# Tuning a minibinder against an HTH merR-type domain-containing protein

The target is an HTH merR-type domain-containing protein from Alphaproteobacteria.

Target sequence: MTIPNLKARTALATDLAFVNRQRFNEAVAEGFYPCAPKTVRGSTRLFDVNDIVTLRIYGRLLDEGMVPRSAGLMACGLRTLLAQYPEIDRAVYVTNSLGSPVWLRAEDFDRDATHMSGIDIVSVREWFLKYTRERIIHELQEEANIVGSDDDNE

Starting binder sequence: MLERLVEQAKEVYDRAEEQAKKGEVDPRIIASLQMYVQAILKHMPELEGLEKEFQKLQAEGVSAEEFQEKLLEITRKLFEAYERRRRQ

In silico complex, binder last:
Amino acid sequence: MTIPNLKARTALATDLAFVNRQRFNEAVAEGFYPCAPKTVRGSTRLFDVNDIVTLRIYGRLLDEGMVPRSAGLMACGLRTLLAQYPEIDRAVYVTNSLGSPVWLRAEDFDRDATHMSGIDIVSVREWFLKYTRERIIHELQEEANIVGSDDDNE
Amino acid sequence: MLERLVEQAKEVYDRAEEQAKKGEVDPRIIASLQMYVQAILKHMPELEGLEKEFQKLQAEGVSAEEFQEKLLEITRKLFEAYERRRRQ
């Protein structure tokens, strides 16, 4: 059940995430999406599976009408959580009275609590990542089979 | 309001530091500290450099242990900056 070491360049990653490539590149340039993979050898960005999961969540937030700066900050918070816990299937986004929202693994969130360390909880949004990740893995594997394998393995 | 945020953040910081000394990470304590650090930075907009460090940490994709270590460092710098401002 490990996440395969598959990569995609920006064009394929944005396609799989249903995000407009040009607008995404503009958001990165403006600093609105700070968790984009760093460029290598000039201008190439290599998105792993969880980078594309994050990008899909960013696209969903944009579809809901969130402005790019806010959507990027929220999505990149998830990316940080996924770096710590790459295989989790459920994450929660917790808003609070201080206006300083955070991501947690669903297992770390006490649904019966009304506060965390003295901070009132305002809302909780749970995100289910398993299906999205499985579809992204499947599509990356299909793309590799069509173009041929790259020897950029572990 | 800022003074109370810092006082509460110090309590959470102490719990996180104790965990770090034991080589442990409690995600709930870390999340709570993140909430306070972000809130305090909103009340101290002059700390652009520290705000940038905090945003960079959240974008770097590091392990839970490294995230905790760097968050604690940022938090200590935040407390030092608050004390300097308060003494003016």

All structures and effects here come from computational prediction, and real binding may differ.

## Trial 1: Y36E+K42M+A64E

Q: My colleague expects Y36E+K42M+A64E to bind more poorly than the parent, the best design so far. Do the predictions agree?

A: Yes, predicted binding falls sharply. In binder helix 2, Tyr36 lies against target Leu98 and Ile119 and hydrogen-bonds to the Ser117 backbone. Glutamate hardly reaches this patch, plausibly leaving its hydrophobic side chains uncovered. Binder Met42 also loses lysine's hydrogen bond to target Gly99, while Glu64 gains one to target Tyr85. The starting design remains the parent.

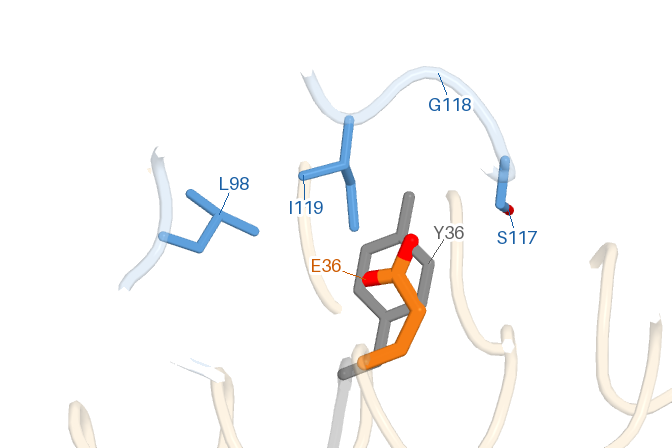
Y36E near target Leu98, Ser117 and Ile119, with the old side chain gray, the new one orange and target residues blue. Here and below, any dashes link polar atoms that lie close in one sampled model; the description keeps to bonds found in a majority of the models.

## Trial 2: P27K+A31V+Q58S

Q: Is P27K+A31V+Q58S predicted to strengthen or weaken the complex?

A: Weaken it. In binder helix 2, Lys27 still meets target Asp108, but Val31 rests on target Val102 where alanine met Leu104. Binder Ser58 keeps the backbone hydrogen bond to target Thr80. Losing proline's rigidity or adding valine's branch may disturb the helix's fit.

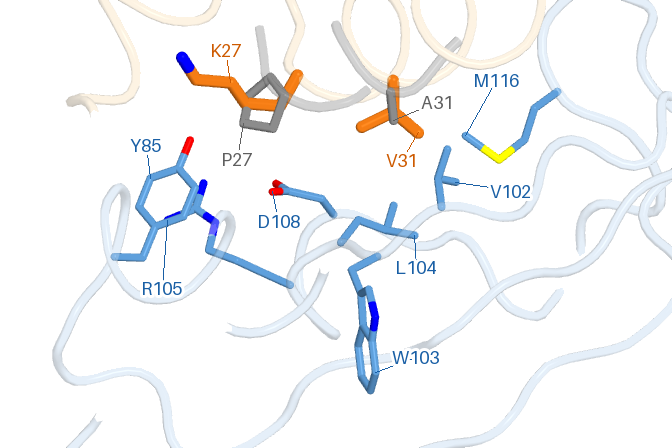
P27K and A31V near target Val102, Leu104 and Asp108.

## Trial 3: A59T+E60G

Q: Does A59T+E60G weaken or strengthen modelled binding?

A: It strengthens it, and this variant becomes the parent. In binder helix 3, Thr59 touches target Pro34 and Cys76, where alanine touched Pro34 and Cys35. Binder Glu60 had no lasting contact, but now Gly60 and neighbouring Gly61 both hydrogen-bond through their backbones to target Thr80. Glycine's flexibility may let this loop settle closer. Binder Gln55 also reaches target Leu73, while Phe67 leaves target Gln84.

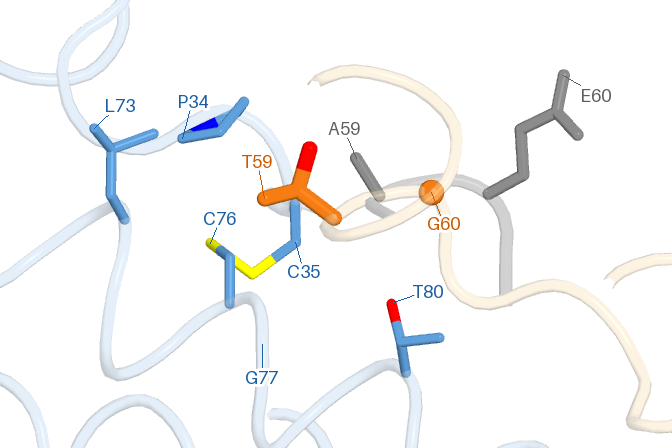
A59T and E60G near target Pro34, Cys76 and Thr80.

## Trial 4: P27K+Q34M

Q: What is the predicted binding consequence of P27K+Q34M?

A: Decline. Binder Lys27 keeps its contact with target Asp108 and adds a hydrogen bond to Tyr85, but binder Met34 only grazes target Val102, which glutamine rested against. In the binder loop, the backbone bond to target Thr80 from Gly61 gives way to one from Thr59. A new hydrogen bond need not mean a better design.

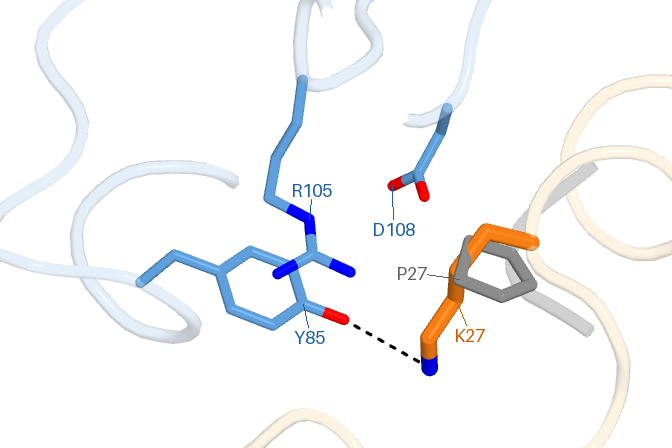
P27K near target Tyr85, Arg105 and Asp108.

## Trial 5: P27S+F67L

Q: Is predicted binding preserved in P27S+F67L?

A: No, it is reduced. Binder Ser27 hydrogen-bonds to target Asp108 in place of proline's contact. In binder helix 4, Leu67 gives up phenylalanine's contact with target Thr80 and merely brushes Gln84, perhaps because it is shorter. Binder Gln34 also leaves target Val102.

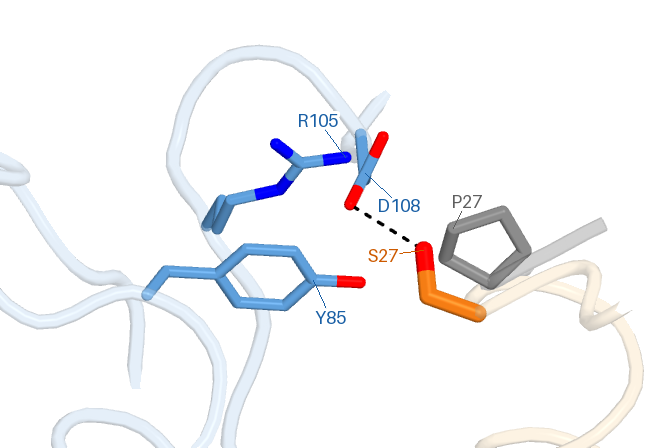
P27S near target Tyr85, Arg105 and Asp108.

## Trial 6: K52A+T59A+G60E

Q: My colleague thinks K52A+T59A+G60E binds more poorly than the parent. What does the model say?

A: It predicts weaker binding too. Binder position 52 has no lasting target contact either way, and the other mutations undo trial 3. Binder Ala59 loses target Cys76, the backbone bonds from binder positions 60 and 61 to target Thr80 vanish, and binder Gln55 leaves target Leu73. This supports the value of the Thr59 and Gly60 pair.

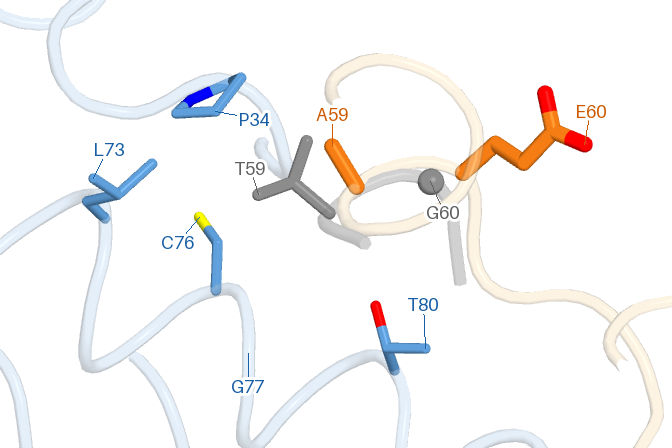
T59A and G60E near target Pro34, Cys76 and Thr80.

## Trial 7: M35A+S63A

Q: Should M35A+S63A strengthen or weaken the modelled complex?

A: Neither, so the parent stays. Binder Met35 spreads over target Val94, Val102, Met116 and Ile119, whereas alanine keeps only the backbone bond to Ser100. Binder loop position 63 skims target Gln84 before and after. The contacts do not explain why shedding so much hydrophobic packing costs so little.

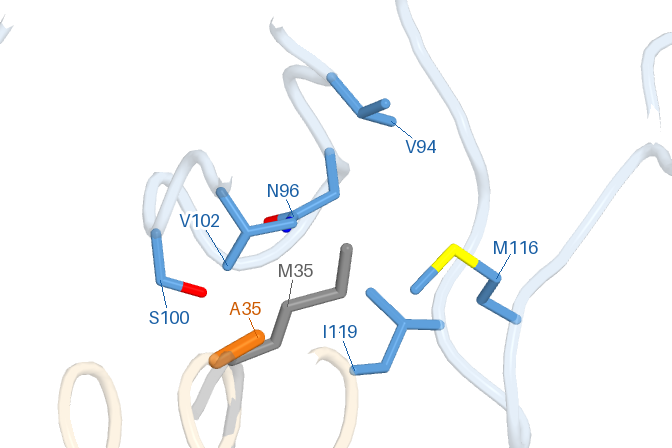
M35A near target Val94, Ser100, Val102, Met116 and Ile119.

## Trial 8: M1W+A31V+S32T

Q: Is M1W+A31V+S32T expected to weaken or strengthen binding?

A: Weaken it, and greatly. Binder Trp1 loses methionine's faint touch on target Leu98. Binder Val31 again swaps target Leu104 for Val102, Thr32 loses serine's hydrogen bond to target Ser117, and Pro27 leaves target Asp108. Adjacent branched side chains may crowd this face of helix 2.

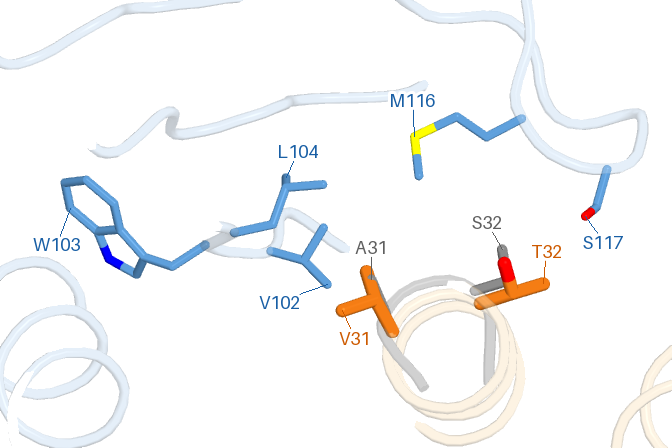
A31V and S32T near target Val102, Leu104 and Ser117.

## Trial 9: A31L+Q38S

Q: What verdict sums up the predicted effect of A31L+Q38S on binding?

A: Decline, and a steep one. Binder Leu31 extends beyond target Leu104 to Val102 and Met116, and Ser38 turns glutamine's contact with target Ser100 into hydrogen bonds. Yet binder Pro27 and Arg28 both leave target Asp108, and Met35 loses its backbone bond to target Ser100. Extra bulk at position 31 may push the helix out of place, as valine's results also suggest.

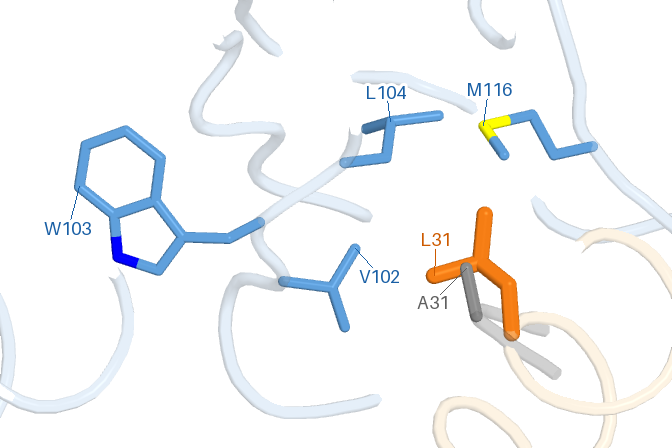
A31L near target Val102, Leu104 and Met116.

## Trial 10: Q38N+K42E+Q58F

Q: Does Q38N+K42E+Q58F preserve binding in the model?

A: Yes, essentially, though the parent stays. Binder Asn38 adds a hydrogen bond to target Ser100, while Glu42 loses lysine's bond to the target Gly99 backbone. Binder Phe58 leans on target Thr80 instead of bonding to it, and Thr59 leaves target Pro34 and Cys76. Gains may offset losses here.

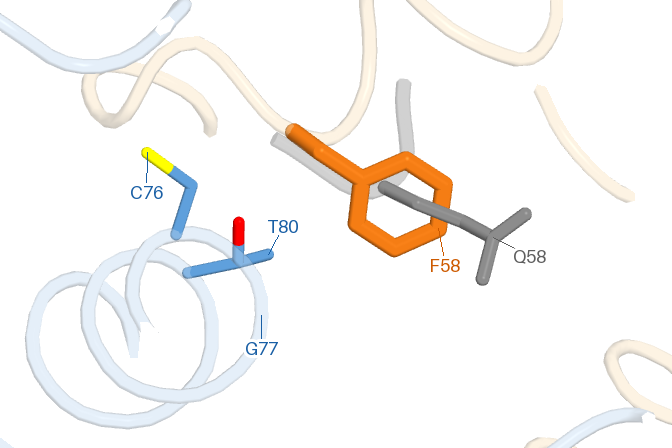
Q58F near target Cys76, Gly77 and Thr80.

## Trial 11: Q34E+T59A

Q: Would the predictions back a colleague who says Q34E+T59A binds more poorly than the parent?

A: Yes, modelled binding drops. Binder Glu34 meets target Val102 as glutamine did, though it adds a charge. Binder Ala59 loses target Cys76, and Gly60 loses its bond to target Thr80. Glycine alone may be unable to seat the loop without a larger neighbour.

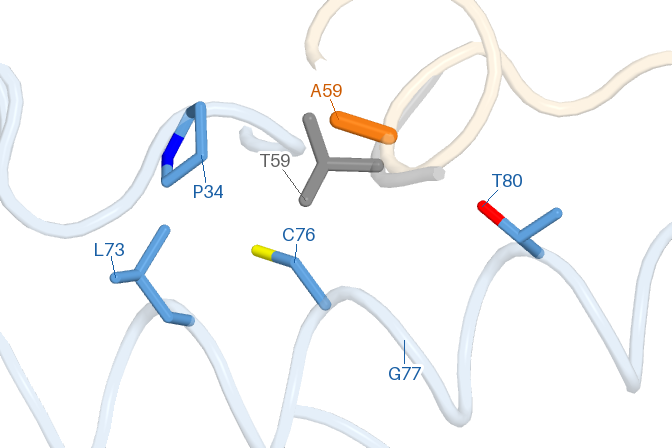
T59A near target Pro34, Cys76 and Thr80.

## Trial 12: S32Q+A64V

Q: Does S32Q+A64V strengthen or weaken the predicted complex?

A: It weakens it. Binder Gln32 lies against target Met116 and Ser117 but lacks serine's hydrogen bond to Ser117. In binder helix 4, Val64 adds target Tyr85 to alanine's contact with Gln84. The missing bond, also absent with Thr32, is a plausible cause.

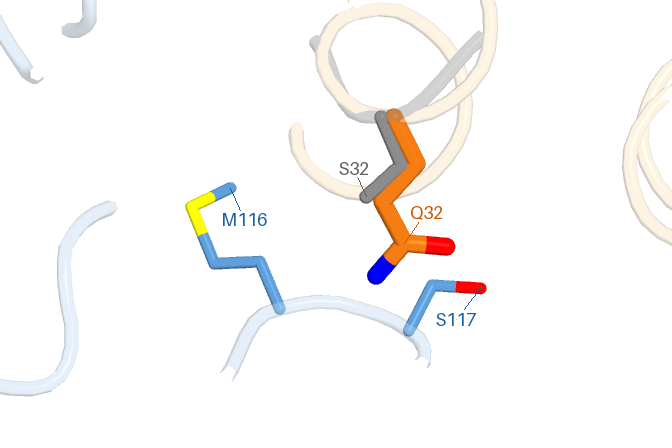
S32Q near target Met116 and Ser117.

## Trial 13: M35Q+Q58M+A64H

Q: Will M35Q+Q58M+A64H weaken or strengthen computed binding?

A: Weaken it. Binder Gln35 bonds further to target Ser100 but loses Val94 and Met116. Binder Met58 keeps the backbone bond to target Thr80, which Gly61 loses, and His64 hydrogen-bonds to target Gln84 and Tyr85. Since Ala35 was tolerated, burying a polar amide is a likelier problem than lost packing, though no mutation is isolated.

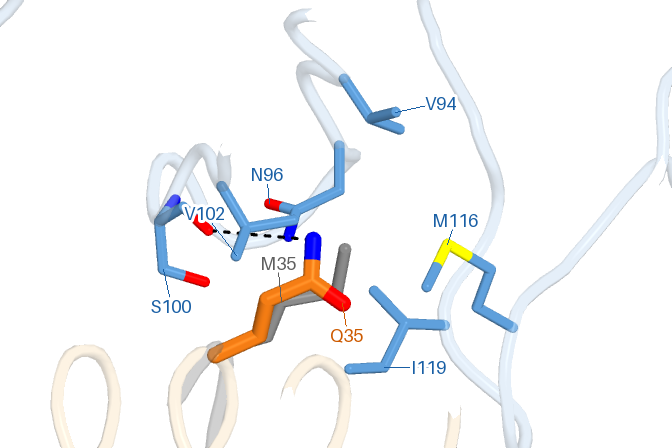
M35Q near target Ser100, Val102 and Ile119.

## Trial 14: M35V+A39T

Q: How does M35V+A39T affect predicted binding?

A: Decline. Binder Val35 touches target Leu98, Val102 and Ile119 but loses Val94, Met116 and the backbone bond to Ser100. Binder Thr39 keeps alanine's contact with target Leu98 and bonds to Ser100. Farther off, binder Thr59 leaves target Cys76 and Gly61 leaves target Thr80. Side chains that branch near the backbone may suit this helix poorly.

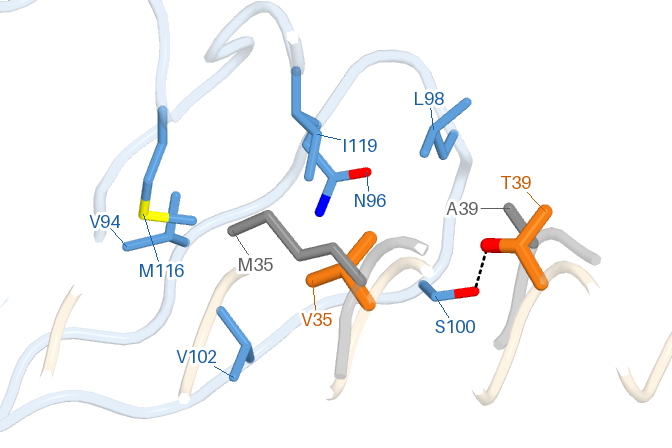
M35V and A39T near target Leu98, Ser100, Val102 and Ile119.

## Trial 15: R28H+Y36I+F67L

Q: Is binding expected to hold up in R28H+Y36I+F67L?

A: No, it is greatly reduced. Binder His28 loses arginine's packing and hydrogen bond with target Asp108. Binder Ile36 scarcely reaches target Ile119 and loses Leu98 and Ser117, while Leu67 again leaves target Thr80. All three shorten a contacting side chain, so the blame may be shared.

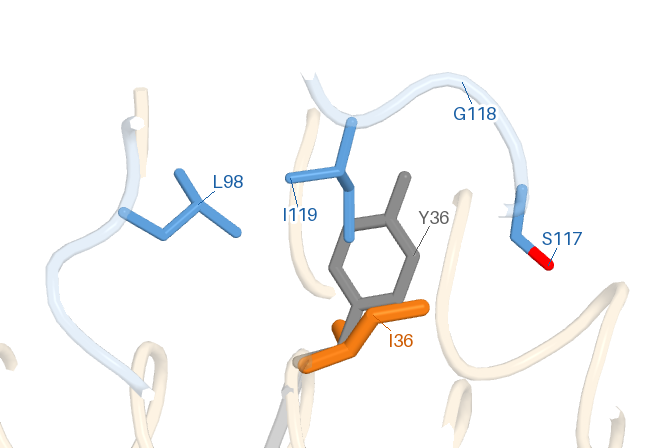
Y36I near target Leu98, Ser117 and Ile119.

## Trial 16: K10R+T59V+E73K

Q: My colleague suspects K10R+T59V+E73K binds more poorly than the parent. Is that the prediction?

A: No, predicted binding is comparable, and the parent stays. Binder positions 10 and 73 make no lasting target contact. Binder Val59 meets target Pro34 and Cys76 just as threonine does, suggesting that shape matters more here than the hydroxyl.

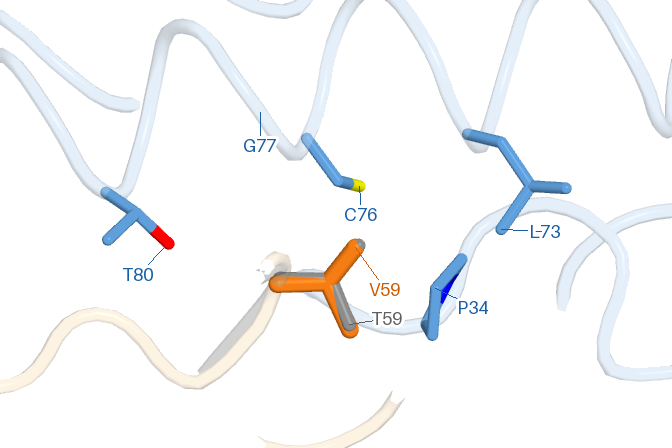
T59V near target Pro34, Leu73 and Cys76.

## Trial 17: Y36F+T59V

Q: Is the complex predicted to be stronger or weaker with Y36F+T59V?

A: Neither, and the parent stays. Binder Val59 again mimics threonine. Binder Phe36 loses the hydrogen bond to target Ser117 but still covers Leu98 and Ile119. Set beside glutamate and isoleucine, this points to the aromatic ring as the useful part of tyrosine.

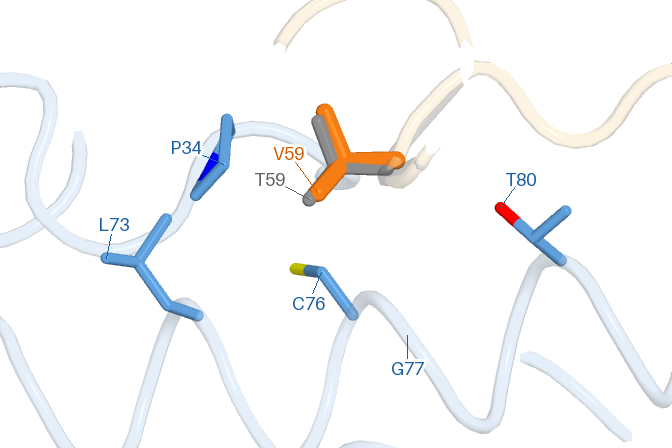
T59V near target Pro34, Cys76 and Thr80.

## Trial 18: Q55E+Q58I+A64L

Q: Does Q55E+Q58I+A64L weaken or strengthen predicted binding?

A: It strengthens it, making this the new parent. In binder helix 3, Glu55 keeps the contact with target Leu73, and Ile58 keeps the backbone bond to target Thr80. Binder Leu64 adds target Tyr85 to alanine's contact with Gln84. Hydrophobic cover there may help, but Val64 touched the same pair in a variant that fared worse, so the credit belongs to the set.

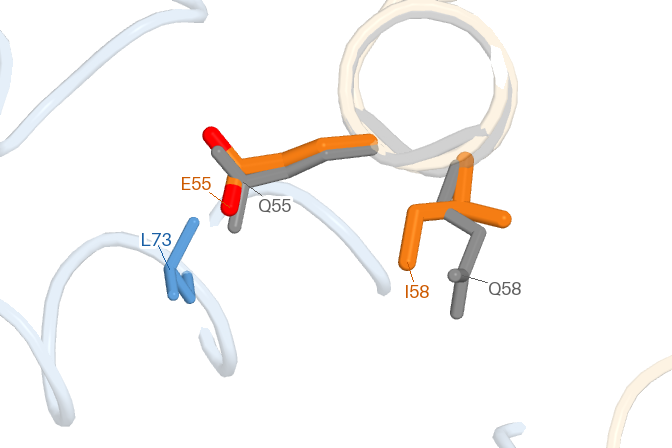
Q58I and Q55E near target Leu73.

## The final design

The best design carries Q55E+Q58I+A59T+E60G+A64L. It is predicted to bind far better than the starting design, with a confidently modelled interface.

Final binder sequence: MLERLVEQAKEVYDRAEEQAKKGEVDPRIIASLQMYVQAILKHMPELEGLEKEFEKLITGGVSLEEFQEKLLEITRKLFEAYERRRRQ

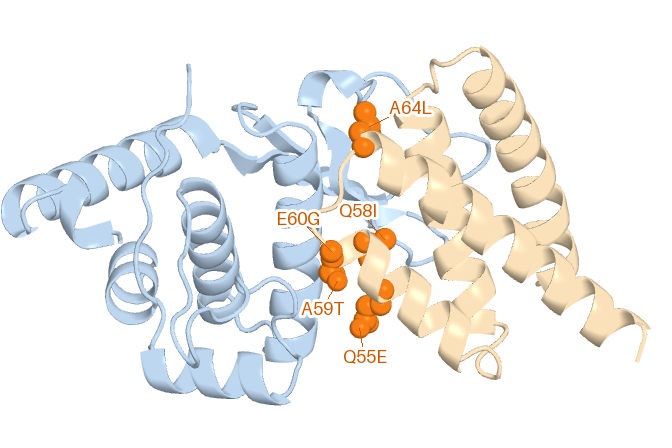
The final complex, with the target pale blue, the binder pale orange and side chains that differ from the start as orange spheres.

## What this target wants

These preferences are inferred from mutations tried in groups. On binder helix 2, the predictions favor an aromatic ring at 36 over target Leu98 and Ile119, a small alanine at 31 against target Val102 and Leu104, and serine at 32 to bond with target Ser117. They favor keeping binder Pro27 and Arg28 beside target Asp108. Binder position 35 tolerates methionine or alanine.

Along the target's helical patch, they favor threonine or valine at binder position 59 against target Pro34 and Cys76, followed by Gly60, whose loop offers its backbone to target Thr80. Binder Phe67 is worth keeping against that same threonine, and Glu55, Ile58 and Leu64 do well together.

The predictions argue against extra bulk at binder positions 31 and 32, glutamine or valine at 35, losing the ring at 36 or 67, and returning to alanine at 59. They also warn against trusting a new hydrogen bond when it comes at the expense of the existing fit.